The binder covered a largely helical surface of a bacterial PIN domain-containing protein: a hydrophobic patch bordered by charged side chains and extending to the target's C-terminus. The binder itself was a 63-residue minibinder with three helices.

Target sequence: MIKRVFIDTDIILDVALAREPFFTASKIILAMAENNIIIGNISSNCVANIYYILRKSGGDNKARKFILNIVKYITVIVINHRNVLDSLRSKFSDFEDALQHSSAVENQCEYIITRNIEDYKNAKIKVLLPEEFIGMF

Starting binder sequence: MKMEFKEKLEKFFNREFEELVKAVERGDFEKVILIFGIKNGSVEALKKERKKFFEFLDELEKR

Predicted starting complex, target first:
């Protein structure tokens, strides 16, 4: 079965902003999604964060074009009412991470791929560094 | 890491780097951003990134 994964915002930003030393592993994660090796997911609130960071860095046109390109192969999943309630009741220290986790669980993601493992210590889903996940293949 | 997987990624990135070099040579920096997300692409920067990619894959194969 092809794996469904949730891709943390920083993985997308590593690529978009060419952030070293993380760029290579993060780009490989996106390439795996582009080549249908995995089903990659991000949440709609993450898209908003990505847009504003990229707009600040390189302007509206570049931000929109980058996001339009990546959503051709990365699925945008919903943040709904139940996700908000679950997040407010959770032990997650960061509310946005709680929303992302709740949405990932509801959409049957097997993994969360992030550089910040500690941020997801309360997750119900396996949390892996990009390098760890890539090495499984 | 399985060799088949490594070879699949190498083929994909070789093609992608070829497209990026052509885009830089013709001044199509918008295409560079769309594919690679690099604000200031250059052939020199692309060569460094390509080397990093293949070194990264070699290191993962050893594990």
């Amino acid at each position: 079965m092809i794996k469904r994964v949730f891709i943390d915002t920083d993985i997308i930003l590593d690529v978009a902003l060419a952030r070293e030393p993380f760029f290579t592993a993060s780009k490989i994660i996106l390439a795996m999604a582009e080549n249908n090796i995995i089903i990659g997911n991000i949440s709609s609130n993450c898209v908003a964060n990505i847009y504003y960071i990229l707009r600040k860095s390189g302007g509206d046109n570049k931000a929109r074009k980058f996001i339009l390109n990546i959503v051709k192969y990365i699925t945008v999943i919903v943040i709904n009412h139940r996700n908000v309630l679950d997040s407010l009741r959770s032990k997650f220290s960061d509310f946005e991470d709680a929303l992302q986790h709740s949405s990932a669980v509801e959409n049957q993601c097997e993994y969360i791929i992030t550089r910040n493992i500690e941020d997801y210590k309360n997750a119900k889903i396996k949390v892996l560094l990009p390098e760890e996940f890539i090495g499984m293949f | 890491m399985k060799m088949e997987f490594k070879e699949k990624l190498e083929k994909f990135f070789n093609r992608e780097f070829e497209e990026l070099v052509k885009a830089v040579e013709r001044g199509d920096f918008e295409k560079v951003i769309l594919i690679f997300g690099i604000k200031n692409g250059s052939v020199e920067a692309l060569k460094k990134e390509r080397k990093k990619f293949f070194e990264f894959l070699d290191e993962l194969e050893k594990r």

All structures and all effects on binding were computed predictions, not measurements.

At the start, binder helix 1 lay over target Ile28, Ala31, Met32 and Ile37. Helix 2 reached target Lys27, Lys62 and Lys65, and helix 3 covered target Phe23, Thr24, Ile28 and Ile134. Each round edited the best design so far, called the parent, and was compared with it.

## Round 1: Ile33Glu and Gly37Asp

Binder Ile33 rested against target Lys62, while binder Gly37, in a loop, grazed target Val15, Ala16, Leu17 and Phe66. Predicted affinity after Ile33Glu and Gly37Asp stood far below the parent's. The variant could not be placed reliably on the target. A carboxylate may have been unwelcome beside the nonpolar residues near the glycine, but the edits were not separated.

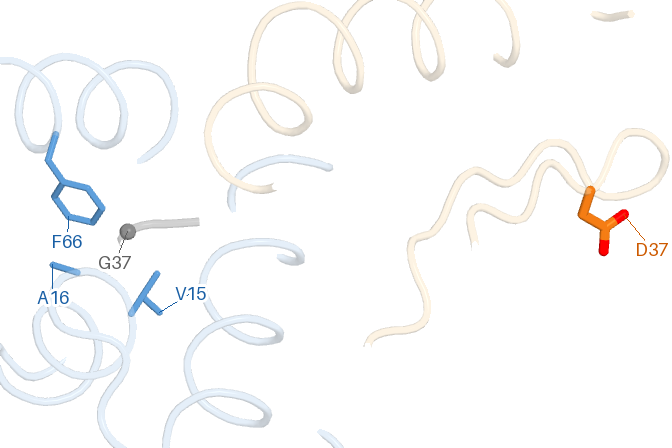
Gly37Asp laid onto the parent's pose near target Val15, Ala16 and Phe66, with the old residue gray, the new one orange and the target's residues blue. In every panel, a dashed line is a polar contact in that particular model; a bond that most other predictions lack is treated as absent in the text.

## Round 2: Phe12Trp and Glu49Leu

Binder Phe12 lay against target Ala31, Glu34 and Asn35, and binder Glu49 touched target Phe23, near the like charge of Glu20. The Phe12Trp and Glu49Leu change was about neutral for predicted binding and was not kept. Trp12 met target Lys27 and Ala31, and Leu49 held Phe23 without the repulsion. Binder Met1 and Ile38 gained contacts while Phe13 lost its own, so gains and losses may have cancelled.

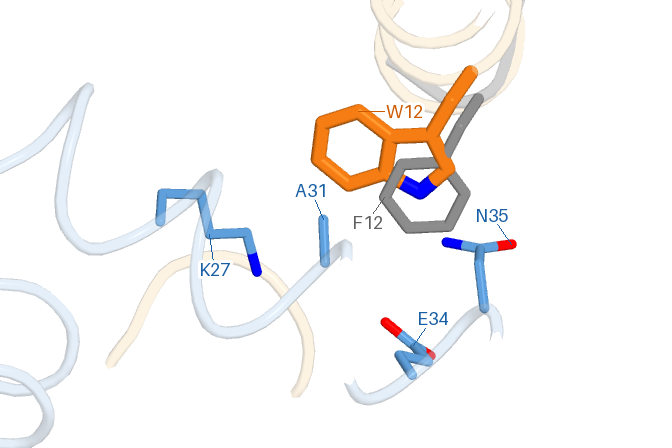
Phe12Trp with target Lys27, Ala31, Glu34 and Asn35.

## Round 3: Lys39Val

Binder Lys39 sat in a loop, with no lasting contact to the target. The modelled grip of the Lys39Val variant loosened sharply, and no dependable binding arrangement emerged. The contacts did not explain this, although a β-branched valine may have disfavored the loop's shape.

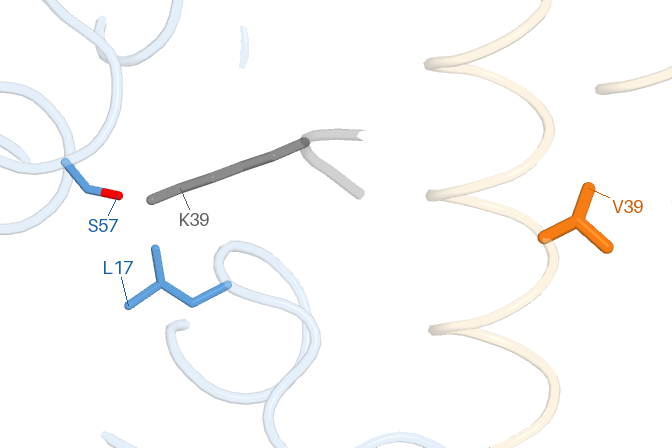
Lys39Val laid onto the parent's pose, with target Leu17 and Ser57.

## Round 4: Phe53Arg and Leu60Gly

In binder helix 3, Phe53 covered target Phe23, Thr24, Lys27 and Ile28, and Leu60 met target Ile134. With Phe53Arg and Leu60Gly, the predicted grip was far looser than before, and the binder's position became uncertain. Burying a charge, removing a nonpolar side chain and weakening the helix with glycine could each have contributed.

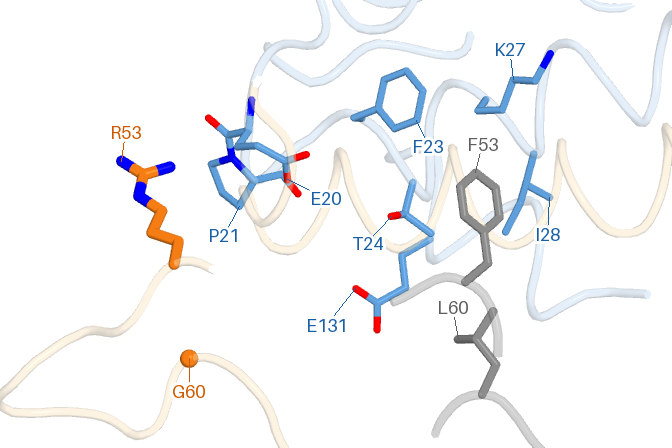
Phe53Arg and Leu60Gly laid onto the parent's pose, with target residues including Phe23, Thr24, Lys27 and Ile28.

## Round 5: Phe5Trp and Phe36Trp

Phe5, in binder helix 1, touched target Met32, Ile37 and Phe137, while Phe36, in helix 2, touched target Phe23 and Lys27. Phe5Trp with Phe36Trp was entered as a predicted improvement and became the parent. Trp5 kept target Ile37 and Phe137, Trp36 only brushed its former partners, and binder Leu9 shifted from target Ile28 to Ala31, Met32 and Ile37. Neither larger ring gained contacts itself, so the benefit may have come from a resettling of helix 1.

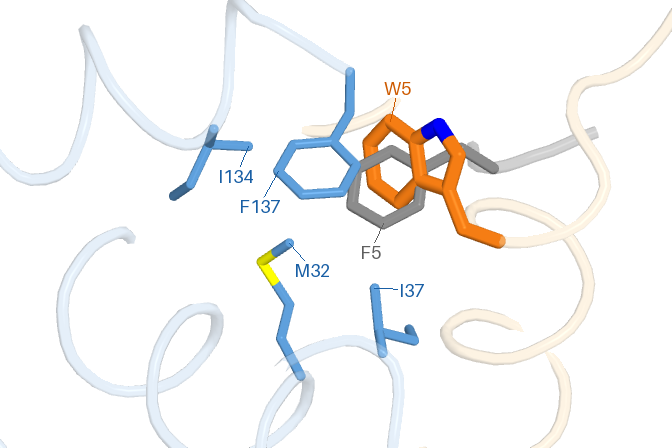
Phe5Trp with target Met32, Ile37, Ile134 and Phe137.

## Round 6: Leu57Ala

Leu57, in binder helix 3, leaned on target Ile28. Status of Leu57Ala: predicted affinity greatly diminished versus the parent. Ala57 no longer held contact with the target, and new contacts from binder Leu9 and Leu34 did not compensate. The shorter side chain probably left a cavity over the hydrophobic patch.

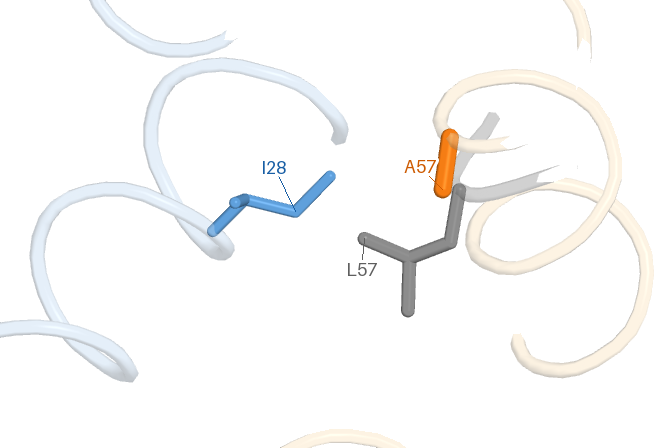
Leu57Ala with target Ile28.

## Round 7: Glu16Tyr and Glu30Tyr

Binder Glu16 formed a salt bridge with target Lys27, close to the like charge of target Glu34, and binder Glu30 paired with target Lys65. Computed affinity after Glu16Tyr and Glu30Tyr fell far below the parent's. No trustworthy complex was obtained. Neutral tyrosines cannot replace salt bridges, which may have helped orient the binder.

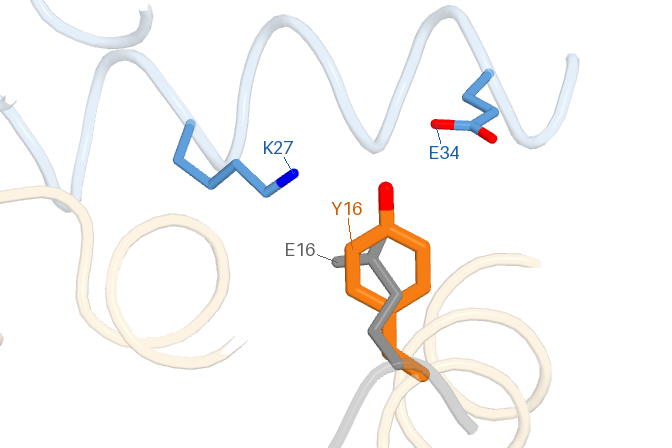
Glu16Tyr laid onto the parent's pose, with target Lys27 and Glu34.

## Round 8: Glu16Tyr and Trp36Arg

Binder Glu16 was paired with target Lys27, and binder Trp36 skimmed target Phe23 and Lys27. The Glu16Tyr and Trp36Arg change badly hurt predicted binding. Tyr16 lay against Lys27 without the salt bridge, and Arg36 made only glancing contact with target Val15, Ala18 and Phe66. Losing an acid and adding a base around a target lysine was plausibly unfavorable, though neither edit could be blamed alone.

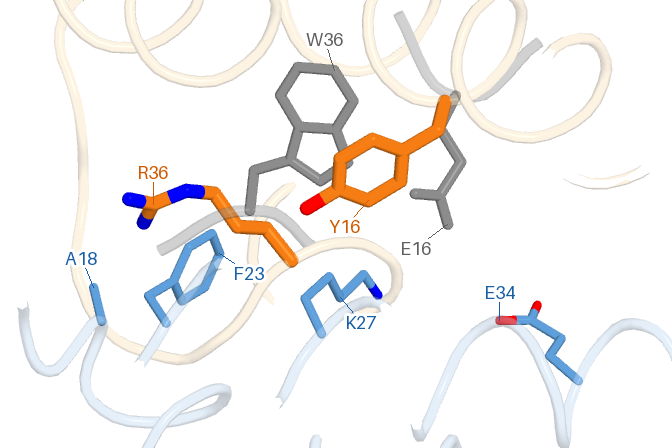
Glu16Tyr and Trp36Arg with target Ala18, Phe23, Lys27 and Glu34.

## Round 9: Ile35Ala and Phe56Asn

The backbone of binder Ile35 hydrogen-bonded to target Lys27, and binder Phe56 spanned target Thr24, Ala25, Ile28, Glu131 and Ile134. With Ile35Ala and Phe56Asn, the modelled grip loosened greatly. Ala35 preserved the backbone bond, whereas Asn56 reached only Thr24, to which it hydrogen-bonded. Loss of the broad aromatic contact seemed the likelier cause.

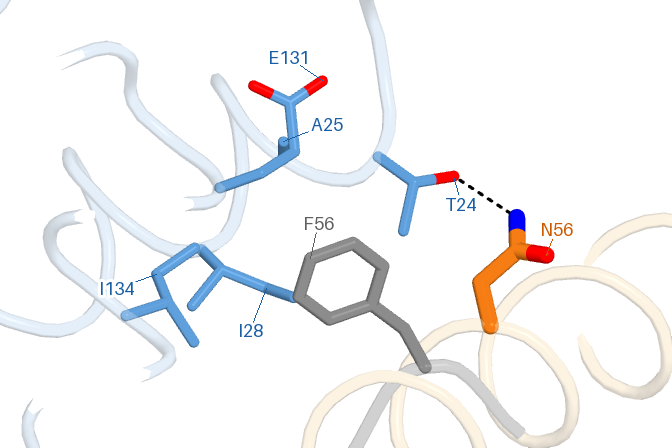
Phe56Asn with target Thr24, Ala25, Ile28, Glu131 and Ile134.

## Round 10: Glu49Arg

Glu49, in binder helix 3, rested on target Phe23 with its negative charge near target Glu20. The Glu49Arg variant's predicted grip was tighter than before, and it became the parent. Arg49 kept the Phe23 contact and formed a salt bridge with Glu20. Turning repulsion into attraction probably explained the gain. Leucine, which only removed the repulsion, had brought no net benefit alongside Phe12Trp.

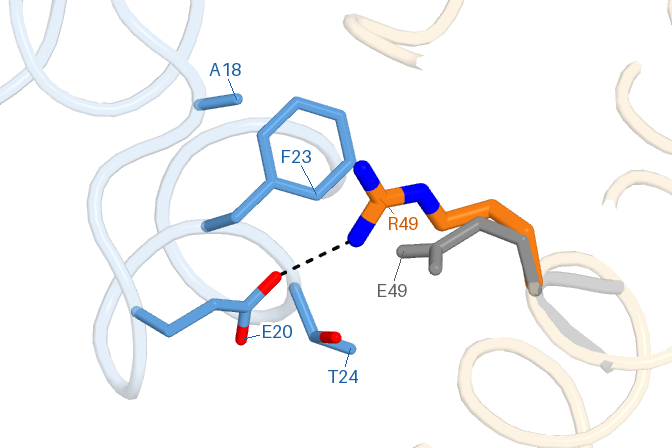
Glu49Arg with target Ala18, Glu20, Phe23 and Thr24.

## Round 11: Glu16Gln and Phe56Gln

Binder Glu16 held its salt bridge to target Lys27, and binder Phe56 bridged the target helices carrying Ile28 and Ile134. Glu16Gln with Phe56Gln was entered as a predicted regression from the parent. Gln16 scarcely reached Lys27, and Gln56 retained only target Thr24 and Ile28. Both the lost charge pair and the reduced nonpolar coverage may have mattered.

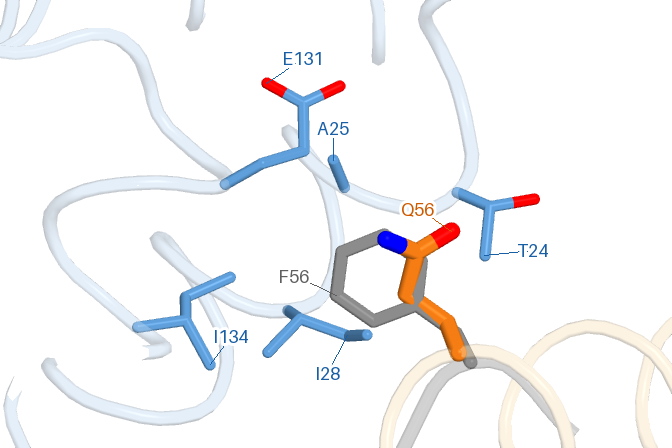
Phe56Gln with target Thr24, Ala25, Ile28, Glu131 and Ile134.

## Round 12: Phe12Leu

Phe12, in binder helix 1, covered target Ala31, Glu34 and Asn35. Status of Phe12Leu: expected affinity far below the parent's. The variant had no reliable placement. Since tryptophan had been tolerated in round 2, the site appeared to need a broad aromatic face, which may cover the small target Ala31 better than leucine can.

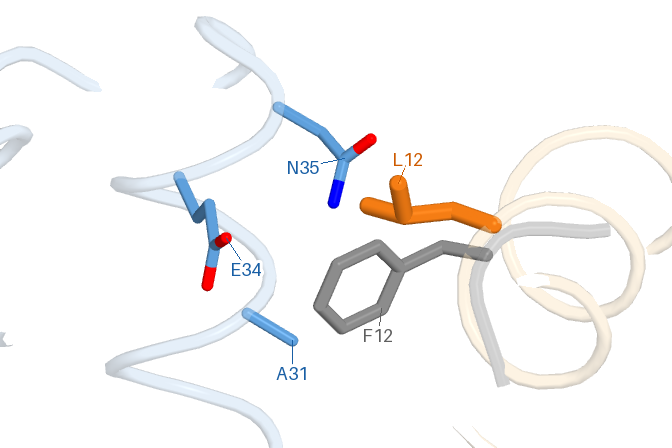
Phe12Leu laid onto the parent's pose, with target Ala31, Glu34 and Asn35.

## Round 13: Trp5Phe and Lys52Glu

In this parent, binder Trp5 touched target Ile134 and Phe137. Binder Lys52, originally paired with target Glu20, now only grazed target Thr24. Predicted affinity after Trp5Phe and Lys52Glu stood above the parent's, and both edits were carried forward. The restored Phe5 added target Met32 and Ile37 to the tryptophan's partners, while Glu52 remained marginal. The smaller ring may have fitted better, but an effect of the charge reversal could not be excluded.

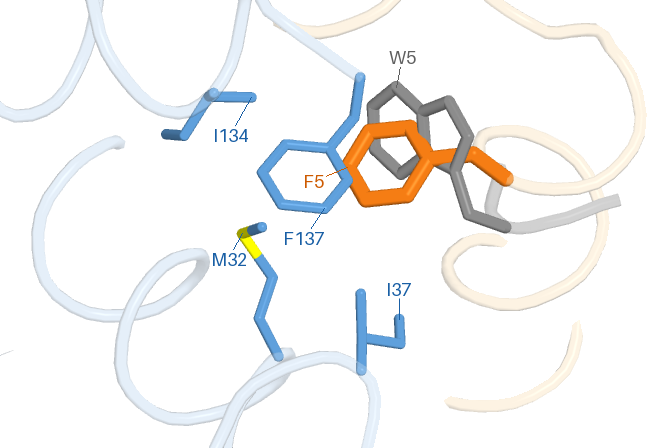
Trp5Phe with target Met32, Ile37, Ile134 and Phe137.

## Round 14: Trp36Tyr and Leu60Tyr

Binder Trp36 lightly touched target Phe23 and Lys27, and binder Leu60 sat against target Ile134. The Trp36Tyr and Leu60Tyr change severely hurt modelled binding. Tyr36 settled closer to Phe23 and Lys27, but Tyr60 left Ile134 and merely brushed target Gly135. Binder Ile35 also lost its backbone bond to Lys27. That loss, or a poor fit of the bulky Tyr60, could have been responsible.

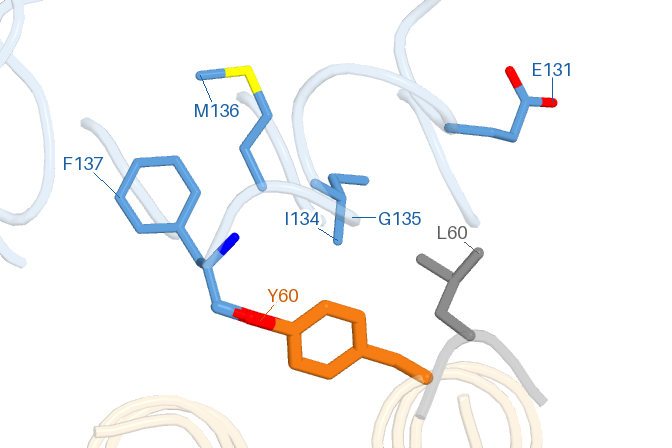
Leu60Tyr with target Glu131, Ile134, Gly135, Met136 and Phe137.

## Round 15: Phe5Val

Binder Phe5 nestled among target Met32, Ile37, Ile134 and Phe137. The predicted grip of the Phe5Val variant neither tightened nor loosened appreciably, and the parent stayed. Val5 kept only Ile37, but binder Met1 reached target Ile134 and binder Leu60 reached target Gly135. These neighbors may have compensated for the missing ring.

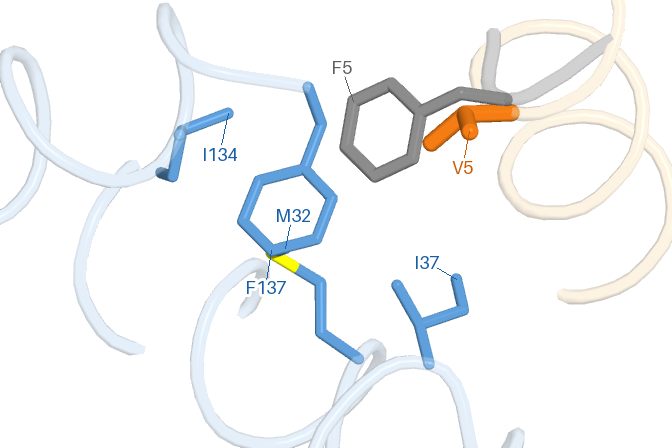
Phe5Val with target Met32, Ile37, Ile134 and Phe137.

## Round 16: Met1Ser and Phe5His

Binder Met1 lay on target Phe137, which binder Phe5 also touched along with target Met32, Ile37 and Ile134. With Met1Ser and Phe5His, the computed grip was looser than before. Ser1 made no persistent contact and His5 kept only Ile37 and Phe137, although binder Lys2 gained a hydrogen bond to the backbone of target Gly135. Given the tolerance for valine, this corner seemed to depend more on nonpolar character than on a ring.

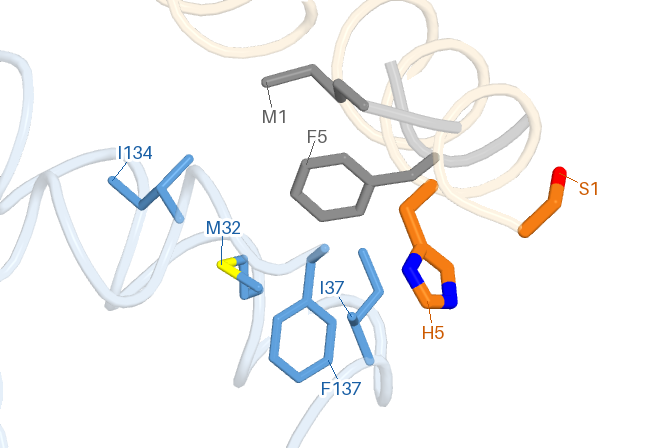
Phe5His and Met1Ser with target Met32, Ile37, Ile134 and Phe137.

## Round 17: Ile35Lys

Ile35, in binder helix 2, engaged target Lys27 through its backbone. Ile35Lys was entered as essentially no change in predicted binding and was not kept. Lys35 preserved that hydrogen bond and added a salt bridge to target Glu34. The new pair may have been too exposed to water to add much.

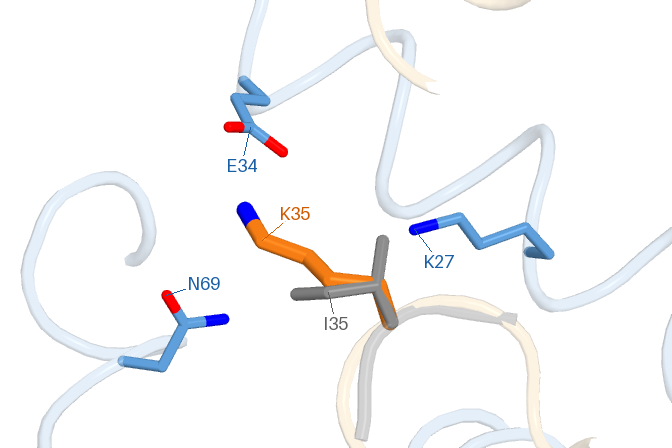
Ile35Lys with target Lys27, Glu34 and Asn69.

## The best design

The round 13 variant ranked highest, with predicted binding far better than the start's and a confidently modelled interface. It carried Phe36Trp, Glu49Arg and Lys52Glu, position 5 having returned to phenylalanine. Of these edits, only Glu49Arg was tested alone.

Final binder sequence: MKMEFKEKLEKFFNREFEELVKAVERGDFEKVILIWGIKNGSVEALKKRRKEFFEFLDELEKR

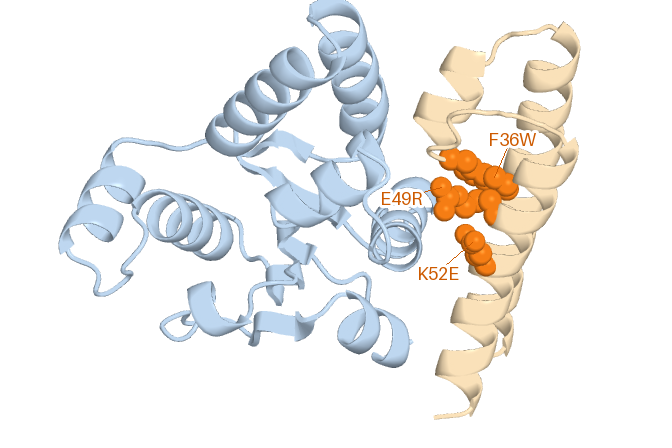
The whole final complex, with the target pale blue, the binder pale orange and the side chains that differ from the start as orange spheres.

## What the target wanted

The predictions favored large nonpolar side chains over the target helix bearing Phe23, Ile28 and Ala31. Single edits gave the clearest support to an aromatic ring at binder position 12 and a leucine-sized side chain at 57. Paired edits also pointed to binder Phe53, Phe56 and Leu60. Binder position 5 accepted nonpolar residues of several sizes, and tryptophan served at 36, though its contribution was never isolated.

Around that patch, the predictions favored complementary charges, above all arginine at binder position 49 opposite target Glu20. Less directly, they supported acids at binder positions 16 and 30, facing target Lys27 and Lys65. Position 35 kept its backbone hydrogen bond with each side chain tried, and an extra salt bridge there brought no predicted gain.

The changes to avoid, by these predictions, were shrinking the central hydrophobic residues or making them polar, and altering the binder loop at Gly37 and Lys39, which appeared sensitive despite making little contact with the target.